Designing a minibinder against a putative esterase/lipase from Enterobacteriaceae

The target was a putative esterase/lipase from Enterobacteriaceae, or possibly one domain of it. Its site was a short strand with helices and loops on either side, addressed by a 70-residue minibinder. All structures and outcomes described here were computational predictions, not experimental measurements.

Target sequence: MIPLDALQIDKATFIGHSMGGKAVMALTALAPDRIDKLVAIDIAPVDYHVRRHDEIFAAINAVSESDAQTRQQAAAIMRQHLNEEGVIQFLLKSFVDGEWRFNVPVLWDQYPHIVGWEKIPAWDHPALFIPGGNSPYVSEQYRDDLLAQFPQARAHVIAGAGHWVHAEKPDAVLRAIRRYLND

Starting binder sequence: MKKEDKTIEVIVFRDDNGRLIIIVDVEDGFYIDKSFIKKLLKLIKKAKIKNKNKNKDLEYVIFKIKEKIN

Modelled complex:
Amino acid sequence: MIPLDALQIDKATFIGHSMGGKAVMALTALAPDRIDKLVAIDIAPVDYHVRRHDEIFAAINAVSESDAQTRQQAAAIMRQHLNEEGVIQFLLKSFVDGEWRFNVPVLWDQYPHIVGWEKIPAWDHPALFIPGGNSPYVSEQYRDDLLAQFPQARAHVIAGAGHWVHAEKPDAVLRAIRRYLND
Amino acid sequence: MKKEDKTIEVIVFRDDNGRLIIIVDVEDGFYIDKSFIKKLLKLIKKAKIKNKNKNKDLEYVIFKIKEKIN
């Protein structure tokens, strides 16, 4: 018996953006029979921190192995490894005159980010993911982890939108949600 | 930028077809663990009791959450 059943949540359709989407996805592990339909706006069920360590170090090493002296030169190299300009610029605060400062683990811990994730059992029902087409949060690198947890996931990418998809392209988001809810 | 708290907001309503909709809006920086989920479920129950028969257009509620948080 799952302790959360004692809270008596009526079956409902859950919608969340970003961290709210992670929260509703986590509920499928604890109360899978209380969720009718699920919509996650521009977020994936992954730990963005843990999976990025290898990519972060690869980007740093690529710069160290180069002739880059300025942050602008280093940024161009890092974009070959990382998609998020905010992460790149945050890391480059430690790049001075062709050299990296120490404390990469401390620097990475200070980065404001969408918090981690522990994998959950598959929720074998259709779930709608609505990524922004210009957003890195639901990209092909996360596809396998996403499908392992939501094997019937559907993605409806909103062209031209960033992370705040529902604010940037509200009519497109609403159409996608309404279509999914009426399936 | 001295924010006193990070918020979890839950809105419960029925759409035009009577479907129970729960929107969860969480500020960045929370760690989703058992304590967080327990808190979330209490907020859902409270919001459901407060708004049990309210019918709302989906557009209104989704964009109202953004206006309130941003």

In the starting model, the binder's second strand paired through its backbone with target Thr13 and Ile15. The binder's first helix and the preceding loop lay against the target helix running from Met19 to Leu30, while its second helix reached the region around target Leu174. Each design was made from the best one so far, called the baseline, and compared with it.

The first design, Val24Trp + Phe36Leu + Leu58Gln + Lys66Met, was expected to be a much weaker binder. Trp24 kept the strand pairing and added a backbone hydrogen bond to target His17, but the pose shifted. Position 36 lost its packing on target Ala23, position 58 on target Leu174 and Ile177, and position 66 on target Ala167. The bulky indole may have displaced the binder, and glutamine is a poor partner for a hydrophobic patch, but these effects could not be separated.

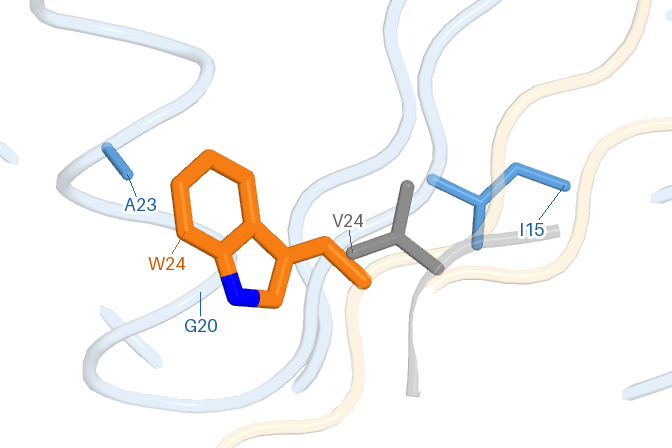
Val24Trp near target Ile15, Gly20 and Ala23, with the old binder laid onto the new pose, the old side chain gray, the new one orange and target residues blue. Here and below, any dashes link polar atoms that lie close in one sampled model; the text goes by what most predictions agree on, which may be fewer bonds.

Ile21Leu + Val24Pro + Val26Glu + Leu58Lys also gave a much weaker predicted binder. The model could not place it reliably, so there were no new contacts to interpret. Proline lacks an amide hydrogen and probably disturbed the pairing of position 24 with target Ile15. Charges also replaced the nonpolar side chains that had covered target Met19 and Gly20 from position 26, and target Leu174 and Ile177 from position 58.

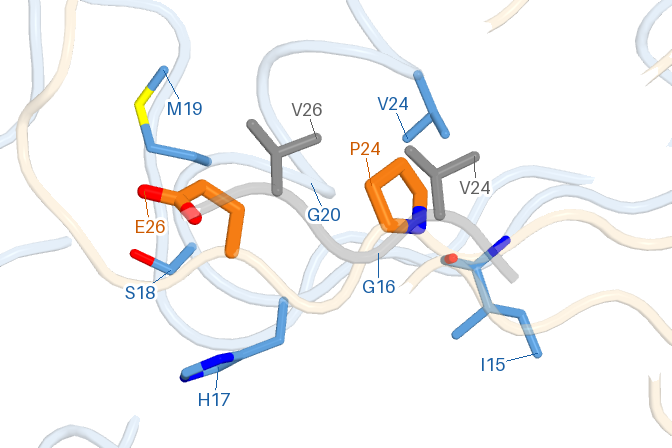
Val24Pro and Val26Glu laid onto the earlier design's pose, beside target Ile15 to Gly20 and Val24.

With Phe30Tyr + Ile32Glu, the expected binding was again far weaker. Ile32 had rested on target Met19, Lys22 and Ala23, whereas glutamate made no lasting contact, even with that lysine nearby. Position 30 only grazed the target before and after, so the loss of nonpolar packing at 32 was the likelier cause.

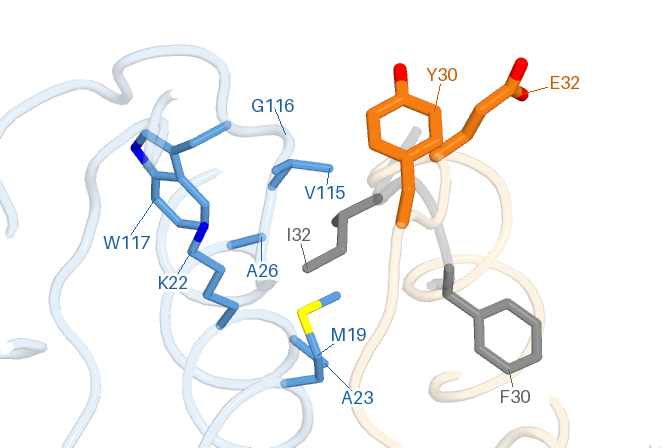
Ile32Glu and Phe30Tyr near target Met19, Lys22, Ala23 and Val115 to Trp117.

Leu20Ala + Ile23Ala was expected to be a weaker binder. The contacts did little to explain this: Ala20 retained target Ala12 and the backbone bond to target Thr13, even adding target Ile9, and position 23 still just brushed target Ile15. Alanine favors strands less than the residues it replaced, so the binder's own sheet may have suffered.

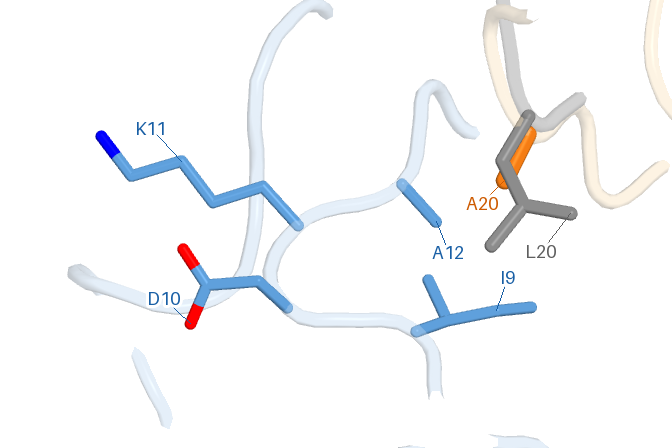
Leu20Ala beside target Ile9, Asp10, Lys11 and Ala12.

The combination Ile22Val + Ile23Val + Ile37Leu + Ile49Ala was expected to be a stronger binder. In the first helix, Ile37 had packed only on target Leu30, while Leu37 spread across target Ala26, Leu27 and Leu30. Val22 gave up target Ala12 but kept target Phe14 and its backbone bonds, and both valines preserved the beta branching that suits a strand. Position 23 remained marginal and 49 stayed off the interface. The wider packing of Leu37 was a plausible contributor, though it was not tested alone. All four substitutions were carried into the new baseline.

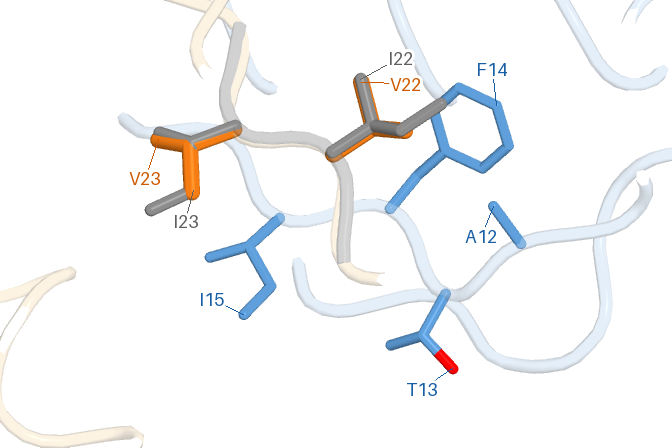
Ile22Val and Ile23Val along target Ala12, Thr13, Phe14 and Ile15.

Phe30Tyr + Lys48Arg left the predicted binding about the same, and the baseline was kept. Lys48 had formed a salt bridge with target Asp10, whereas arginine merely brushed target Ile9. Tyr30 stayed at the fringe of the interface. Apparently that salt bridge was worth little, as is common for ion pairs exposed to water.

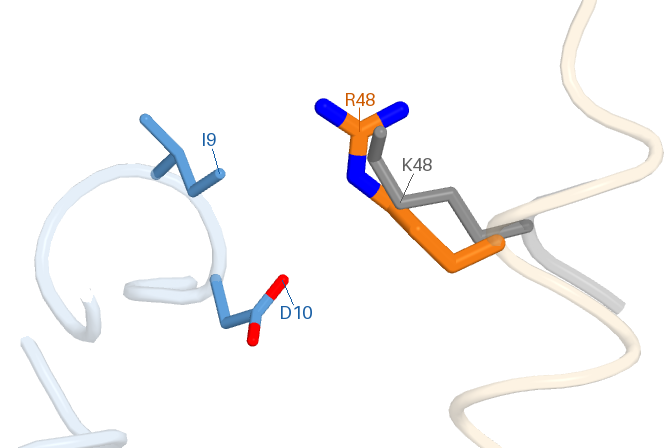
Lys48Arg near target Ile9 and Asp10.

A much weaker binder was expected from Leu20Ala + Phe36Tyr. Ala20 kept the contacts that leucine had made, but Tyr36 no longer settled on target Ala23. A hydroxyl would be costly to bury against an alanine methyl group, which could explain the lost contact, although Leu20Ala may have shared in the decline.

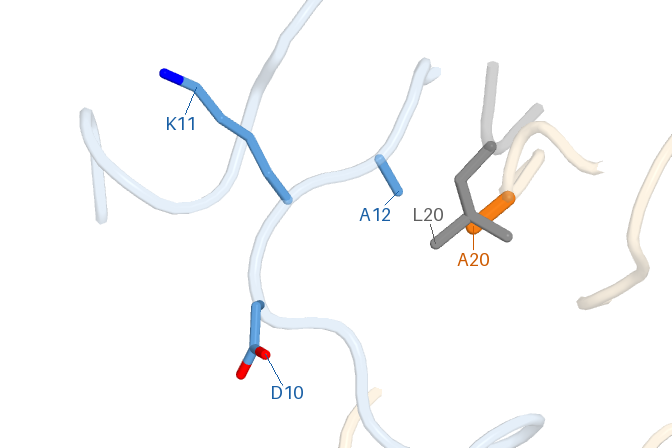
Leu20Ala next to target Asp10, Lys11 and Ala12.

Next came Val22Ile + Gly29Trp + Phe30Tyr + Leu37Ile, expected to be a weaker binder. Ile22 regained target Ala12, and Tyr30 found target Phe90, Lys93 and Ile114. However, position 29 lost its backbone hydrogen bond to target His113, and Ile37 retreated to target Leu30 alone. Glycine can adopt backbone angles that tryptophan cannot, so the loop may have been forced into a less suitable shape.

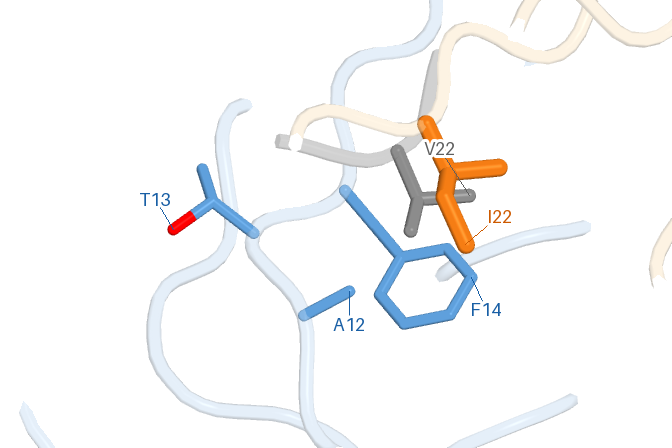
Val22Ile beside target Ala12, Thr13 and Phe14.

Lys38Glu + Leu41Arg + Leu58Phe + Ile62Val weakened the predicted binding. Leu41 had occupied a hydrophobic patch formed by target Leu7, Ile9 and Leu27. Arginine left it for target Leu30 and brought its charge close to target Arg34, while Glu38 lost the lysine's packing on target Leu7. In the second helix, Phe58 gave up target Ile177, Arg178 and Leu181, and Val62 gave up target Pro170 and Leu174. Both were still nonpolar, suggesting that shape and reach mattered too.

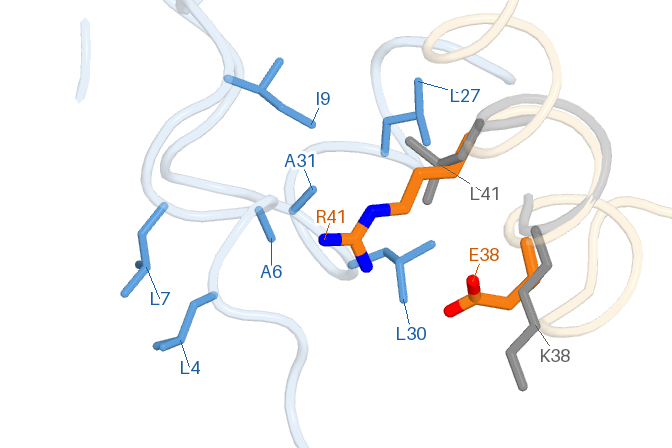
Leu41Arg and Lys38Glu among target Leu7, Ile9, Leu27 and Leu30.

Leu20Asp + Lys42Val was expected to be neither a stronger nor a weaker binder, and was not adopted. Asp20 held on to target Ala12 and the backbone bond to target Thr13, while Val42 packed on target Leu7, which lysine had only skimmed. Unless the two effects cancelled, position 20 did not need a hydrophobic side chain.

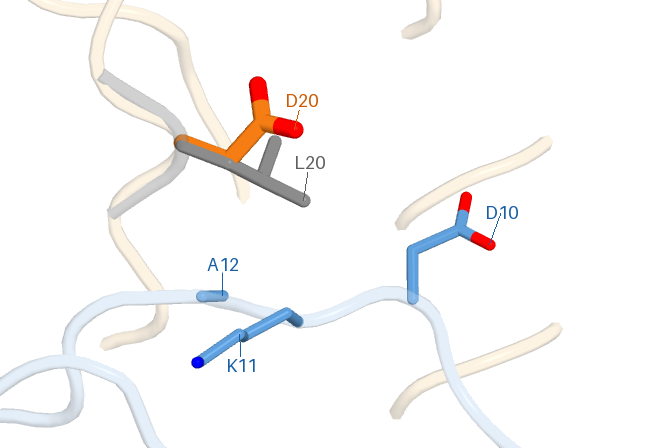
Leu20Asp alongside target Asp10, Lys11 and Ala12.

For Asp16Glu + Lys48Leu, the expectation was a stronger binder. Asp16 had made no stable contact, but glutamate, one methylene longer, formed a salt bridge with target Arg178 as binder Asp57 lost its own. Leu48 traded the ion pair with target Asp10 for packing on target Ile9. Binder Leu40 also picked up target Leu27, while Leu58 let go of target Ile177. A better-placed charge, extra hydrophobic burial or both could account for the gain. Both substitutions joined the baseline.

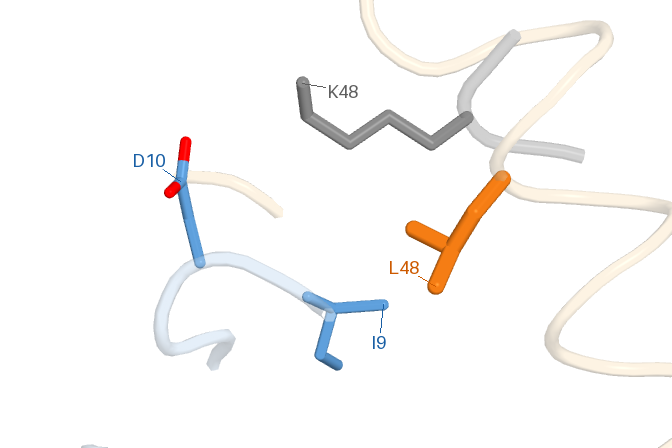
Lys48Leu near target Ile9 and Asp10.

Phe30Tyr + Phe36Trp + Lys38Arg + Ile62Lys was expected to be a far weaker binder. Ile62 had nestled among target His166, Pro170, Val173 and Leu174, and lysine kept none of these contacts. Trp36 still packed on target Ala23, though binder Leu40 no longer did. Arg38 reached target Leu30, and Tyr30 remained peripheral. Putting a charge into the largely nonpolar site at 62 was the most likely source of the loss.

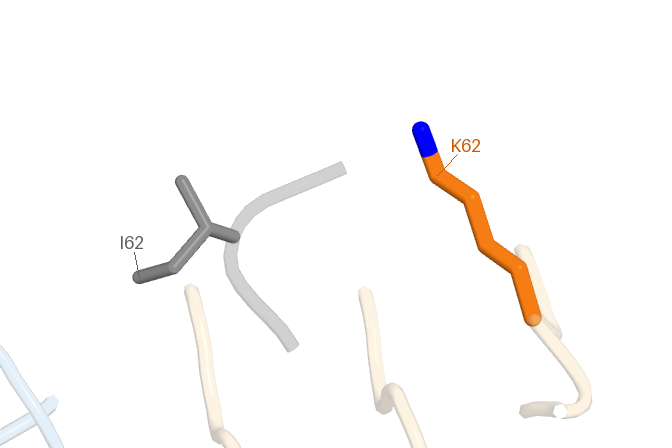
Ile62Lys with the old binder laid onto the new pose and no target residue close enough to be drawn.

Predicted binding also fell sharply with Arg19Phe + Phe30Leu + Ile32Val + Ile62Asp. Aspartate vacated the site at 62 just as lysine had, suggesting that neither charge suited it, and binder Leu58 lost target Leu174 and Leu181. Phe19 lacked the arginine's hydrogen bond to target Asn182 and hardly reached target Leu181. The shorter Val32 kept target Ala23 but lost target Met19, which binder Leu30 only grazed.

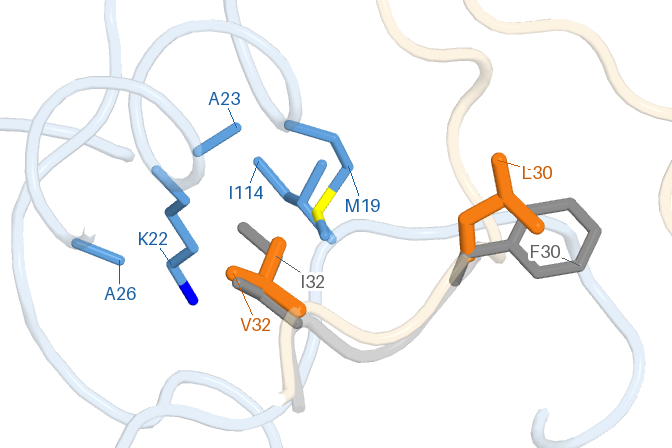
Ile32Val and Phe30Leu near target Met19, Lys22, Ala23 and Ile114.

The design with Leu20Pro + Lys50Glu was expected to be a weaker binder. Pro20 retained target Ala12 and the backbone bond to target Thr13, which proline can make only through its carbonyl, and position 50 lay off the interface throughout. Binder Leu58 exchanged target Leu181 for Ile177. The contacts offered no clear explanation, though proline may have strained the strand.

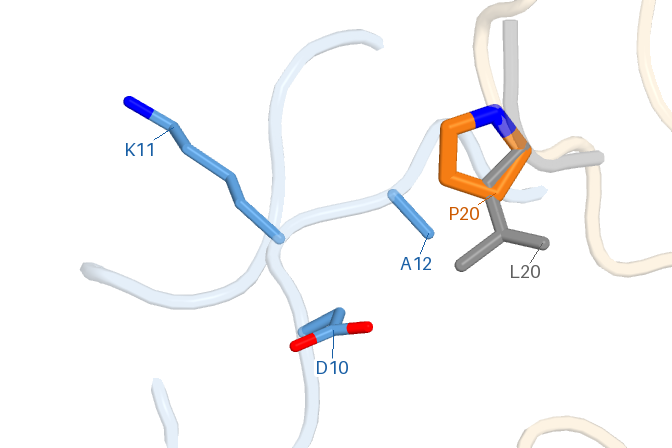
Leu20Pro beside target Asp10, Lys11 and Ala12.

Leu20Pro + Phe30Ile likewise yielded a weaker predicted binder. Pro20 again kept its contacts, but neighboring binder Arg19 lost its hydrogen bond to target Asn182 and came near target Lys37, a like charge. Ile30 only brushed target Met19. The proline common to both designs was a reasonable suspect, though never isolated.

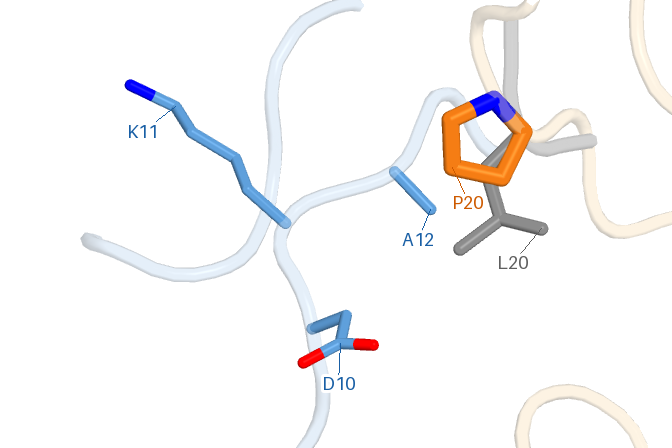
Leu20Pro with target Asp10, Lys11 and Ala12.

Leu37His + Val61Thr was expected to make the binder weaker. His37 kept target Leu30 but lost target Ala26, and Thr61 lost the valine's packing on target Ile15. Threonine is nearly the same shape as valine, so polarity probably explained that missing contact.

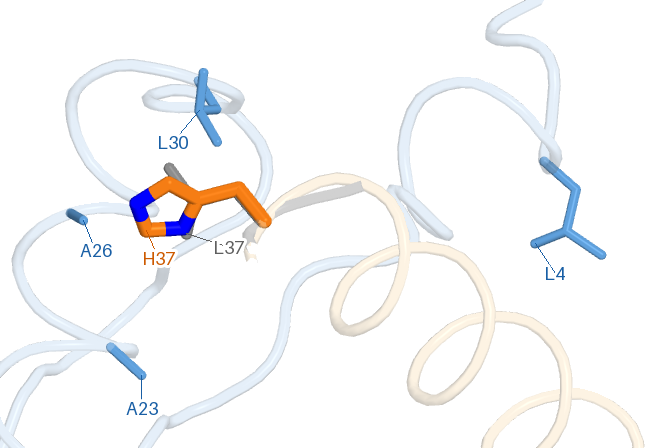
Leu37His near target Leu4, Ala23, Ala26 and Leu30.

Val23Met + Val24Leu + Tyr31Val + Leu37Ile was expected to bind about as well as the baseline, which was retained. Leu24 preserved the backbone bond to target Ile15 and extended its packing to target Gly20 and Ala23, while Met23 stayed marginal. Val31 lost the tyrosine's contacts with target His113 and Gly116, and Ile37 lost target Ala26. Gains and losses may have balanced, but leucine was evidently not indispensable at 37.

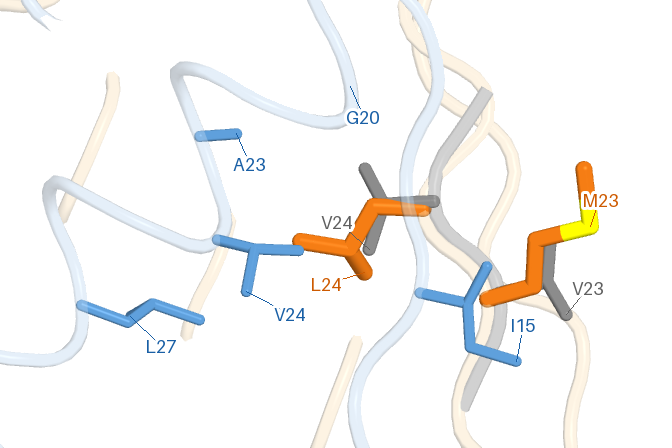
Val24Leu and Val23Met near target Ile15, Gly20, Ala23, Val24 and Leu27.

The best design overall carried Asp16Glu + Ile22Val + Ile23Val + Ile37Leu + Lys48Leu + Ile49Ala. It was expected to be a stronger binder than the starting design, and its interface was modelled with confidence.

Final binder sequence: MKKEDKTIEVIVFRDENGRLIVVVDVEDGFYIDKSFLKKLLKLIKKALAKNKNKNKDLEYVIFKIKEKIN

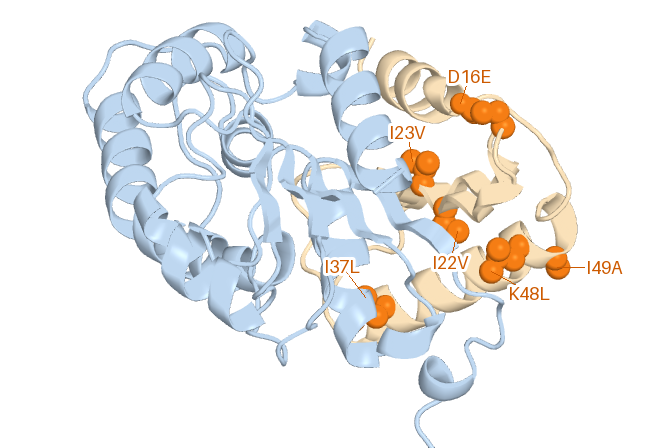
The whole final complex, with the target pale blue, the binder pale orange and the side chains that differ from the start as orange spheres.

Taken together, the predictions favored a binder strand paired with target Thr13 and Ile15 through positions 20, 22 and 24, with close nonpolar packing on both sides. Valine suited binder positions 22 and 23, and valine or leucine suited 24. Position 20 accepted aspartate, but every design with alanine or proline there fared worse. Against the target surface spanning Leu7, Ile9 and Met19 to Leu30, the favored binder residues were Val26, Ile32, Phe36 and leucines at 37, 40, 41 and 48. On the other side, binder Leu58 and Ile62 covered the target helix around Leu174, and Val61 covered target Ile15. The favored polar contacts sat at the rim, from binder Glu16 to target Arg178 and from binder Arg19 to target Asn182, whereas the salt bridge to target Asp10 was dispensable.

Since substitutions always came in groups, the warnings for single positions remained inferences. The predictions argued against charged or polar side chains at binder positions 26, 32, 37, 41, 58, 61 and 62, against proline in the pairing strand, against tryptophan at 24 or 29, and against replacing Phe36, even with another aromatic residue.